The target was a DUF465 domain-containing protein from Pseudomonas.

Target sequence: MHIEYYSQPSEFDRQRSDSLKLRKANPRFARLADQFDDVDKRILRVESGVEKLDDTQLSALKMQRVGLQKDLSSQLRKAAGECCNCGKACSA

Starting nanobody, numbered sequentially along the chain: QVQLVESGGGSVQAGGSLRLSCAASGKISSIRTMGWFRQAPGKEREGVAALTTKLGILYYADSVKGRFTVSLDNAKNTVYLQMNSLKPEDTALYYCAARLDYSPLPLSVGTYNYWGQGTQVTVSA

Predicted starting complex, target first:
Amino acid sequence: MHIEYYSQPSEFDRQRSDSLKLRKANPRFARLADQFDDVDKRILRVESGVEKLDDTQLSALKMQRVGLQKDLSSQLRKAAGECCNCGKACSA
Amino acid sequence: QVQLVESGGGSVQAGGSLRLSCAASGKISSIRTMGWFRQAPGKEREGVAALTTKLGILYYADSVKGRFTVSLDNAKNTVYLQMNSLKPEDTALYYCAARLDYSPLPLSVGTYNYWGQGTQVTVSA
């Protein structure tokens, strides 16, 4: 039996205001980030032995994660591009 | 919570290389972005390189592109900064930092929740 840490919101409450701005301004990003986290956590459970899937099922999950990674990366770049118009997002 | 411990700093001549390590412990599964920052004497802390732990996106300051490489070892929960072709201008206290969410500005100092104590890098001419 494994205990998941997904229900520990106290760490999330300490996040900076720009995390809230990103998610509020980008509802699609917020949904994709949640979906990605769900799939990634399931892959981790399978790879650590907590959950059992055959090779084909695991490969399908990994392909789903790749698709979510691409979508999520695209949304993150879009958010960075909006900041680039102000001159700060494209440099450290 | 999350604890970060840097190591690998030291002294090197210009043109040399160093590899910094940042070992993370605690609730590391919640980390979404890790970054390397540096502060030279008399200057403000600045972003050097960053990595999204789950997406594999890499970010570099213009001043280090082509010379520095950030990478992650998931098995050891350790982020590395490989620094090649070091210059005296790279002399600074280097910090590892982590945050629990994504950022459109991952090289910005003010957005990180967790910080290490730093490791000194000194590059002599």

Every structure and outcome here reflects a computed view of the interface, not a laboratory measurement.

The first mutant changed the binder's Pro104 to Ile in CDR3, which seemed to enhance predicted affinity. Proline had rested against target Leu22, Ala79 and Ala80. Isoleucine kept both alanines and traded Leu22 for target Asp18, adding a backbone hydrogen bond to it, while binder Ile57 gained contact with target Arg77. The backbone NH that proline lacks may have helped. This became the current lead.

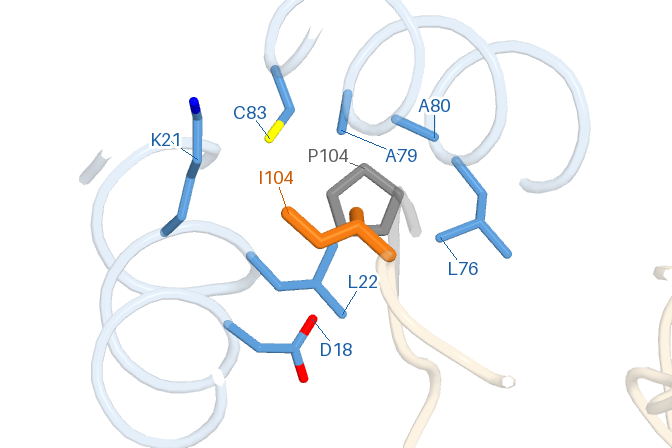
Pro104 to Ile near target Asp18, Leu22, Ala79 and Ala80, with the old side chain gray, the new one orange and target residues blue. Here and below, any dashes link polar atoms that lie close in one sampled model; the text goes by what most predictions agree on, which may be fewer bonds.

What Tyr59 to Ala in CDR2 and Ile104 to Asn in CDR3 did was sharply reduce predicted binding. No reliable pose emerged, so the new contacts were unknown. Tyr59 had only grazed target Leu76, and a polar asparagine may have been poorly suited to target Ala79 and Ala80, but neither replacement was tested alone. Both were dropped.

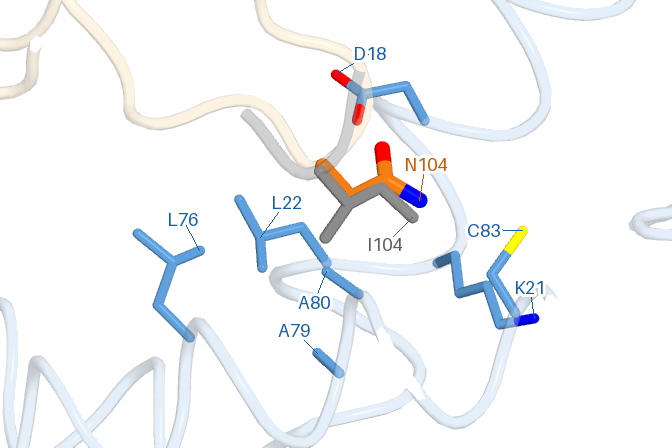
Ile104 to Asn, laid onto the earlier pose, near target Asp18, Ala79 and Ala80.

Under Tyr59 to Asp, Arg99 to Gly and Asp101 to Gly, modelled affinity moved downward. The CDR3 glycines removed the salt bridges from Arg99 to target Asp18 and from Asp101 to target Arg23, and Asp59 found no lasting partner as the pose shifted. Lost charge pairing and a floppier loop were both plausible causes. The current lead stood.

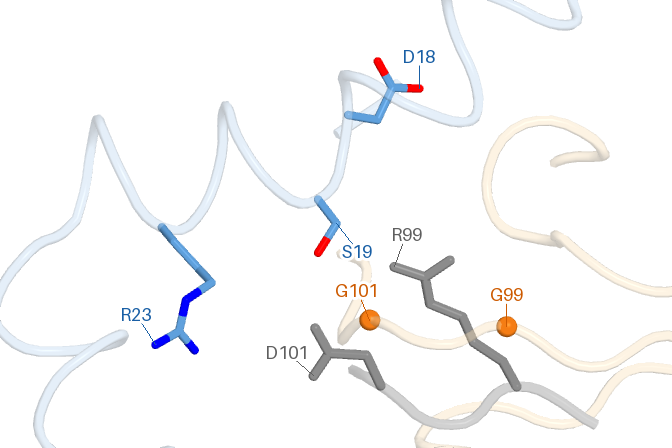
Arg99 to Gly and Asp101 to Gly, with target Asp18, Ser19 and Arg23.

Arg99 to Asp with Leu105 to Arg, both in CDR3, seemed to enhance predicted affinity greatly. In a shifted pose, the reversed charge at position 99 paired with target Lys21 instead of Asp18. Position 105 gave up a backbone hydrogen bond to target Asp18 and lay against Leu20, while binder Asp101 settled against target Lys21 and Arg23. An acidic loop probably suited this basic stretch, though the credit could not be divided. Both replacements entered the current lead.

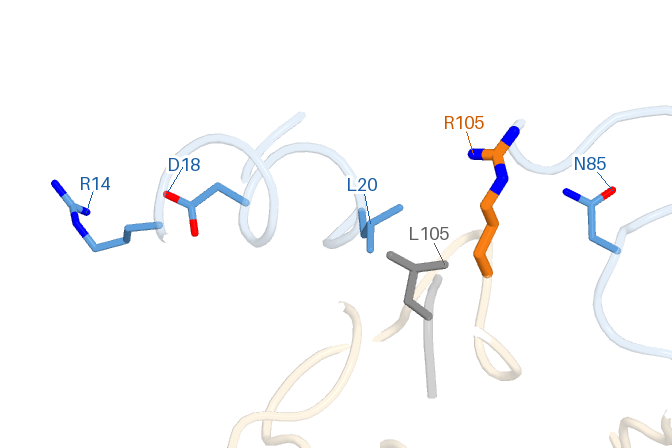
Leu105 to Arg, with target Arg14, Asp18 and Leu20.

The computed effect of Arg105 to Pro, Pro106 to Gln and Asn113 to Tyr, all in CDR3, was to reduce binding severely. Gln106 reached target Ser19, but Pro105 and Tyr113 held no consistent contact. The binder moved, and positions 104 and 105 both lost target Leu20. Relocating a rigid proline may have reshaped the loop. The mutant was discarded.

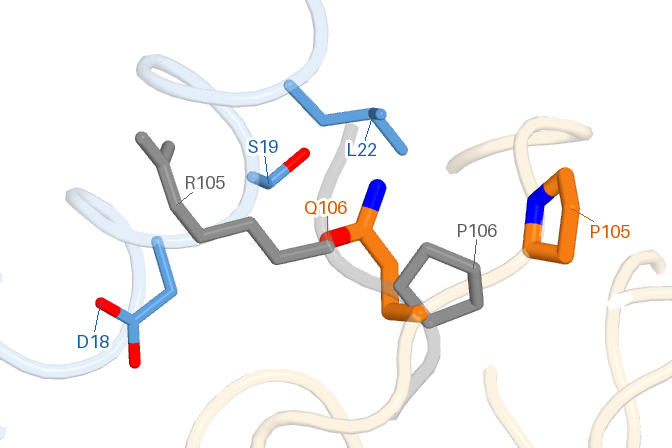
Arg105 to Pro and Pro106 to Gln near target Asp18, Ser19 and Leu22, with the old binder laid onto the new pose.

With Thr52 to Leu and Leu58 to Phe in CDR2, plus Asp101 to Asn, predicted affinity fell steeply. Position 52 still only brushed target Leu76, and position 58 remained unengaged. Neutral Asn101 kept its packing but made a hydrogen bond to target Arg23 in place of the salt bridge. That was a plausible cost, although the pose also changed and binder Ile57 lost target Arg77. None was kept.

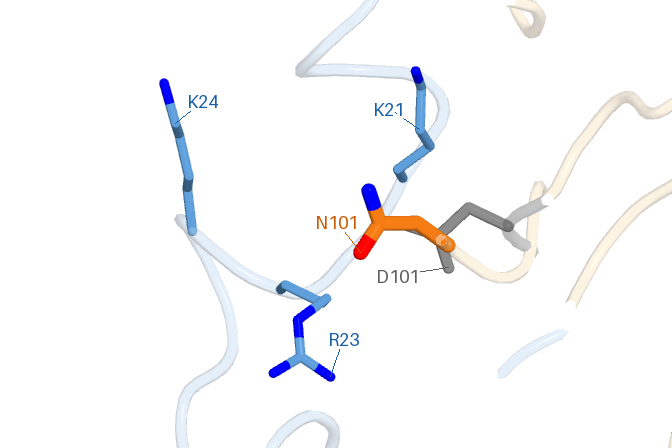
Asp101 to Asn, with target Lys21, Arg23 and Lys24.

Ile57 to Tyr with Tyr59 to Phe, both in CDR2, appeared to diminish modelled affinity greatly. Isoleucine had leaned on target Ser73 and Arg77, whereas Tyr57 made no stable contact. The binder repositioned, bringing Phe59 to target Asp18 and breaking the bridge from Asp101 to target Arg23. A ring at position 57 may have fitted poorly against the helix. The current lead was unchanged.

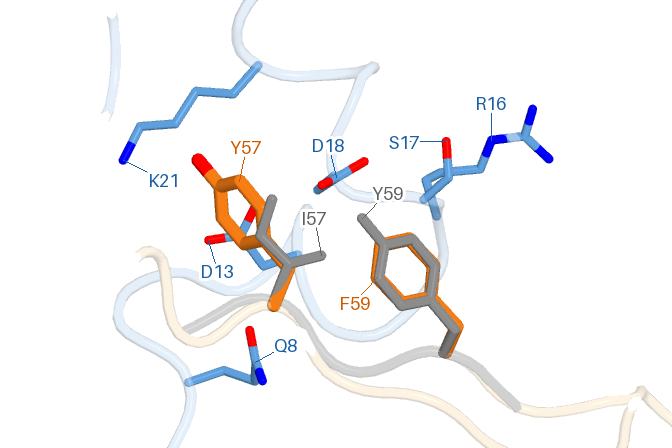
Ile57 to Tyr and Tyr59 to Phe near target Arg16, Ser17 and Asp18, with the old binder laid onto the new pose.

What Ile57 to Val, Ile104 to Pro and Ser108 to Leu did, basically, was boost predicted binding. In an adjusted pose, the smaller valine touched target Leu76 as well as Ser73 and Arg77, and Leu108 in CDR3 made a hydrophobic contact with target Leu20, which serine had hardly reached. The restored Pro104 lost a backbone hydrogen bond with target Leu20 but retained the packing there. Since isoleucine had earlier outperformed proline, the reversion itself was not necessarily helpful. All three passed into the current lead.

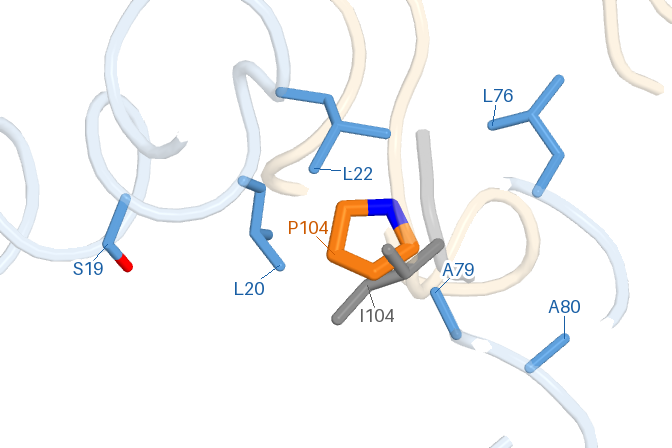
Ile104 to Pro, with target Leu20, Leu22 and Ala79.

Under Gly56 to Ala in CDR2 and Tyr102 to Arg in CDR3, expected affinity dropped sharply, and the binder could not be placed reliably. Tyr102 had nestled against target Phe29 and Leu76, a hydrophobic patch unlikely to welcome a charge. Gly56 had skimmed target Gln69 and Arg77, where an added methyl might also have interfered. Both replacements were rejected.

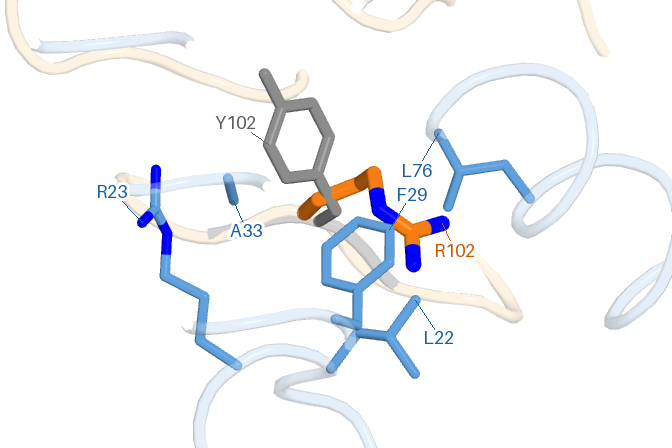
Tyr102 to Arg, laid onto the earlier pose, near target Leu22, Phe29 and Leu76.

Thr33 to Val, Val57 to Ile and Thr111 to Ala, one in each CDR, seemed to diminish computed affinity. Position 33 had no regular partner either way. Ile57 kept target Ser73 but lost Leu76 and Arg77, and Ala111 lacked threonine's backbone hydrogen bond to target Lys21. The bridge from Asp101 to target Arg23 also disappeared, and new contacts elsewhere apparently did not compensate. The current lead stayed.

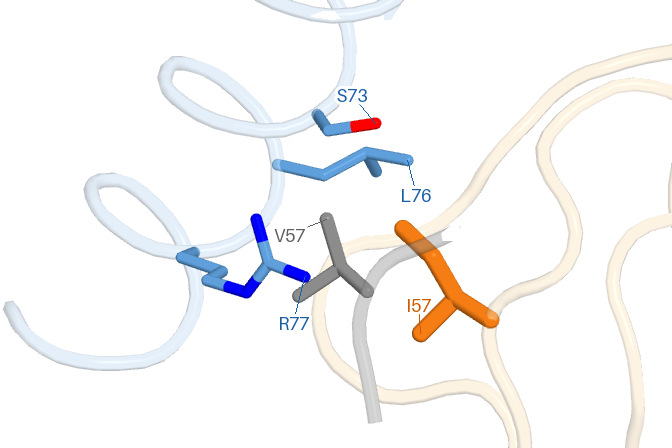
Val57 to Ile, with target Ser73, Leu76 and Arg77.

What Val57 to Tyr and Gly110 to Met did was reduce modelled binding. Tyrosine retained only target Arg77, again suggesting that a ring fitted poorly here. In CDR3, Met110 lay against target Arg16 and Ser17 but lost glycine's backbone hydrogen bond to the latter. Binder Leu55 also left target Phe36, and Asp101 lost its salt bridge. Neither replacement was retained.

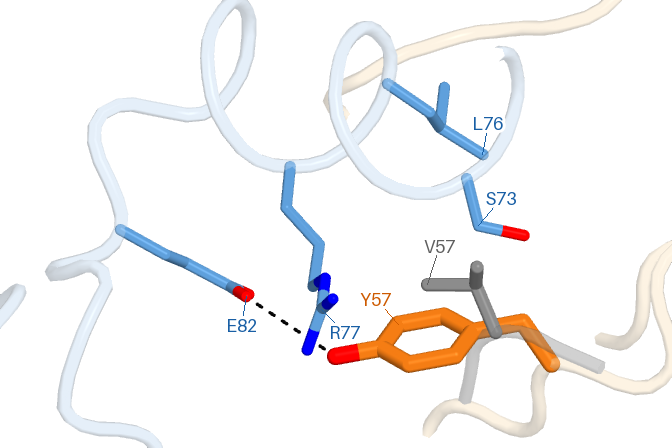
Val57 to Tyr, with target Ser73, Leu76, Arg77 and Glu82.

Under Asn113 to Asp in CDR3, predicted affinity essentially did not move. A glancing contact with target Lys21 became a salt bridge, but binder Asp99 already paired with that lysine, so another acid may have had little to add. The current lead kept asparagine.

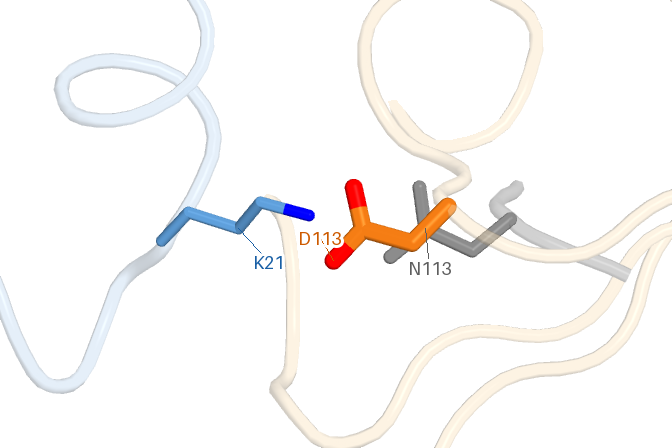
Asn113 to Asp beside target Lys21.

Tyr102 to Phe seemed to diminish predicted affinity greatly. The ring still met target Phe29 and Leu76 and added Ala33, but the backbone-to-backbone hydrogen bond with target Leu22 vanished. So did hydrogen bonds from Asp101 to the backbone of target Arg23 and from Thr111 to target Lys21. The hydroxyl may have helped seat the loop, though the contacts did not show how. Tyrosine stayed.

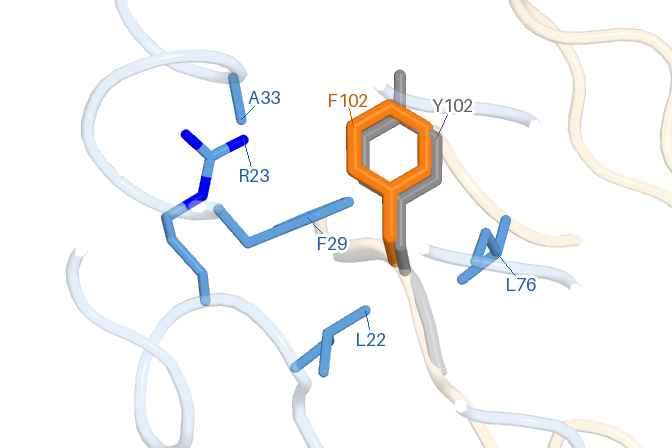
Tyr102 to Phe, with target Leu22, Phe29, Ala33 and Leu76.

The modelled effect of Arg32 to Tyr in CDR1 and Leu55 to Gln in CDR2 was a large loss of binding, with no trustworthy pose. Arg32 had formed a salt bridge with target Asp37, despite sitting near the like-charged target Arg23. Leu55 had fitted against target Phe36, Gln69 and Leu72. Removing the charge, making the leucine site polar, or both could have been responsible. The mutant was set aside.

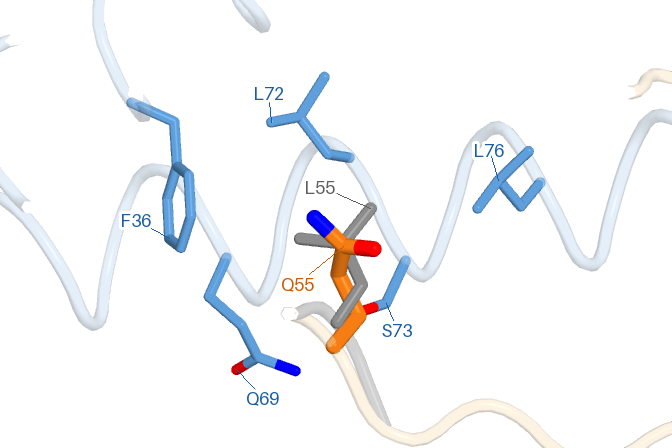
Leu55 to Gln, laid onto the earlier pose, near target Phe36, Gln69 and Leu72.

Under Lys54 to Val in CDR2, computed affinity moved downward. Valine still touched target Phe36 but could not replace the salt bridge to target Asp40. Nearby, Leu55 lost its backbone hydrogen bond to target Ser73, and Val57 lost target Leu76. This lone replacement suggested that lysine's charge and reach mattered, and lysine was retained.

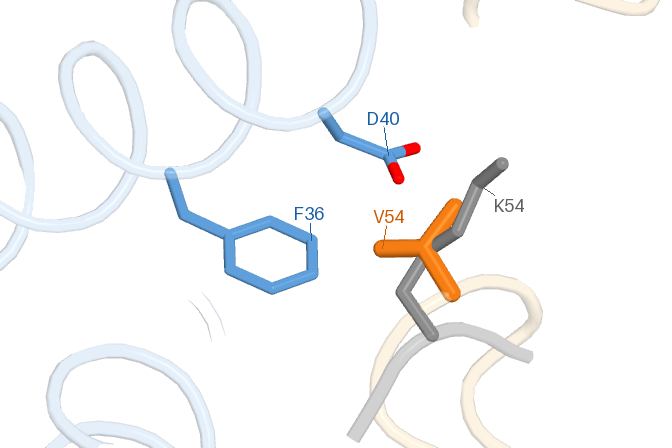
Lys54 to Val, with target Phe36 and Asp40.

Leu107 to Asn in CDR3 seemed to leave predicted affinity about intact. Leucine had only grazed target Ala92, and asparagine had no persistent contact, consistent with a peripheral position. The pose shifted and Pro104 lost target Leu20 without evident cost. The replacement was not carried forward.

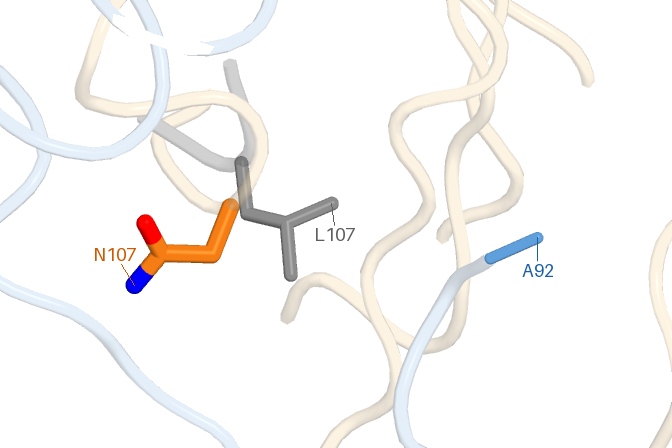
Leu107 to Asn, with target Ala92.

What Arg32 to His, Pro104 to Tyr and Arg105 to Asn did was greatly reduce expected binding, leaving no dependable pose. The original residues had supplied the bridge to target Asp37 and packing against target Leu20, Leu22, Ala79 and Ser91. Lost charge or excess bulk at position 104 might have contributed, but their effects could not be separated. None was adopted.

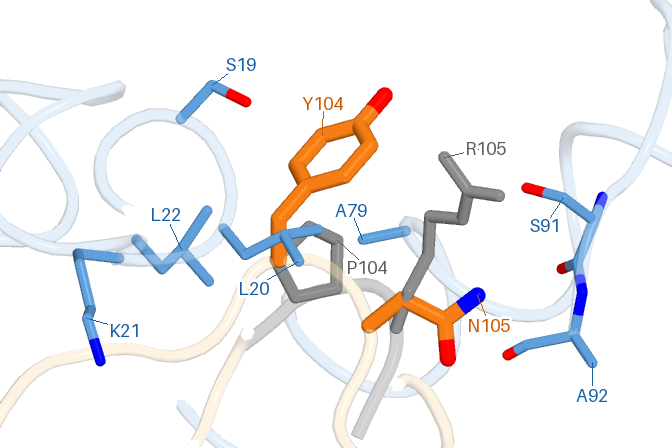
Pro104 to Tyr and Arg105 to Asn, laid onto the earlier pose, near target Leu20, Leu22, Ala79 and Ser91.

The best design overall carried Ile57 to Val, Arg99 to Asp, Leu105 to Arg and Ser108 to Leu, with position 104 back at proline. It was predicted to bind far better than the starting nanobody, and its interface was modelled with confidence.

Final sequence: QVQLVESGGGSVQAGGSLRLSCAASGKISSIRTMGWFRQAPGKEREGVAALTTKLGVLYYADSVKGRFTVSLDNAKNTVYLQMNSLKPEDTALYYCAADLDYSPRPLLVGTYNYWGQGTQVTVSA

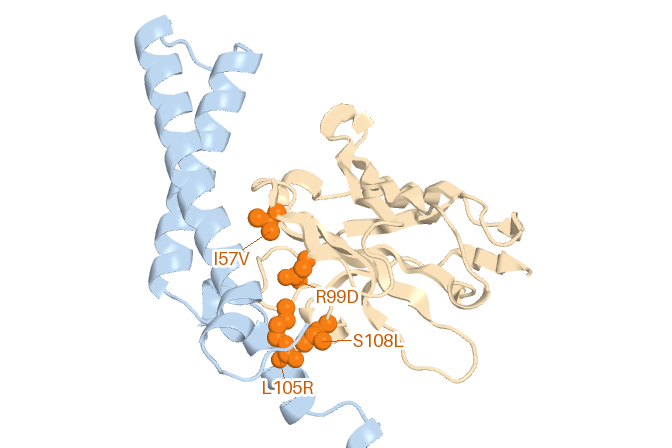
The whole final complex, with the target pale blue, the binder pale orange and side chains that differ from the start as orange spheres.

Overall, the predictions favored a CDR3 running along target Leu20 to Arg23, held by backbone hydrogen bonds and by acids at binder positions 99 and 101 facing target Lys21 and Arg23. They favored tyrosine specifically at 102, against target Phe29 and Leu76, and nonpolar proline or isoleucine at 104. Binder Arg105 and Leu108 covered target Leu20, though each arrived alongside other replacements. Against the helices, the preferred binder offered Lys54 to target Asp40, Arg32 to target Asp37, hydrophobic Leu55 to target Phe36 and Leu72, and compact Val57 to target Ser73, Leu76 and Arg77.

The predictions argued most directly against removing the hydroxyl of Tyr102 or the long, charged side chain of Lys54. With less certainty, because the replacements came in groups, they also disfavored neutralizing Asp101 or Arg32, placing aromatic rings at 57 or 104, and putting polar amides at 55 or 104.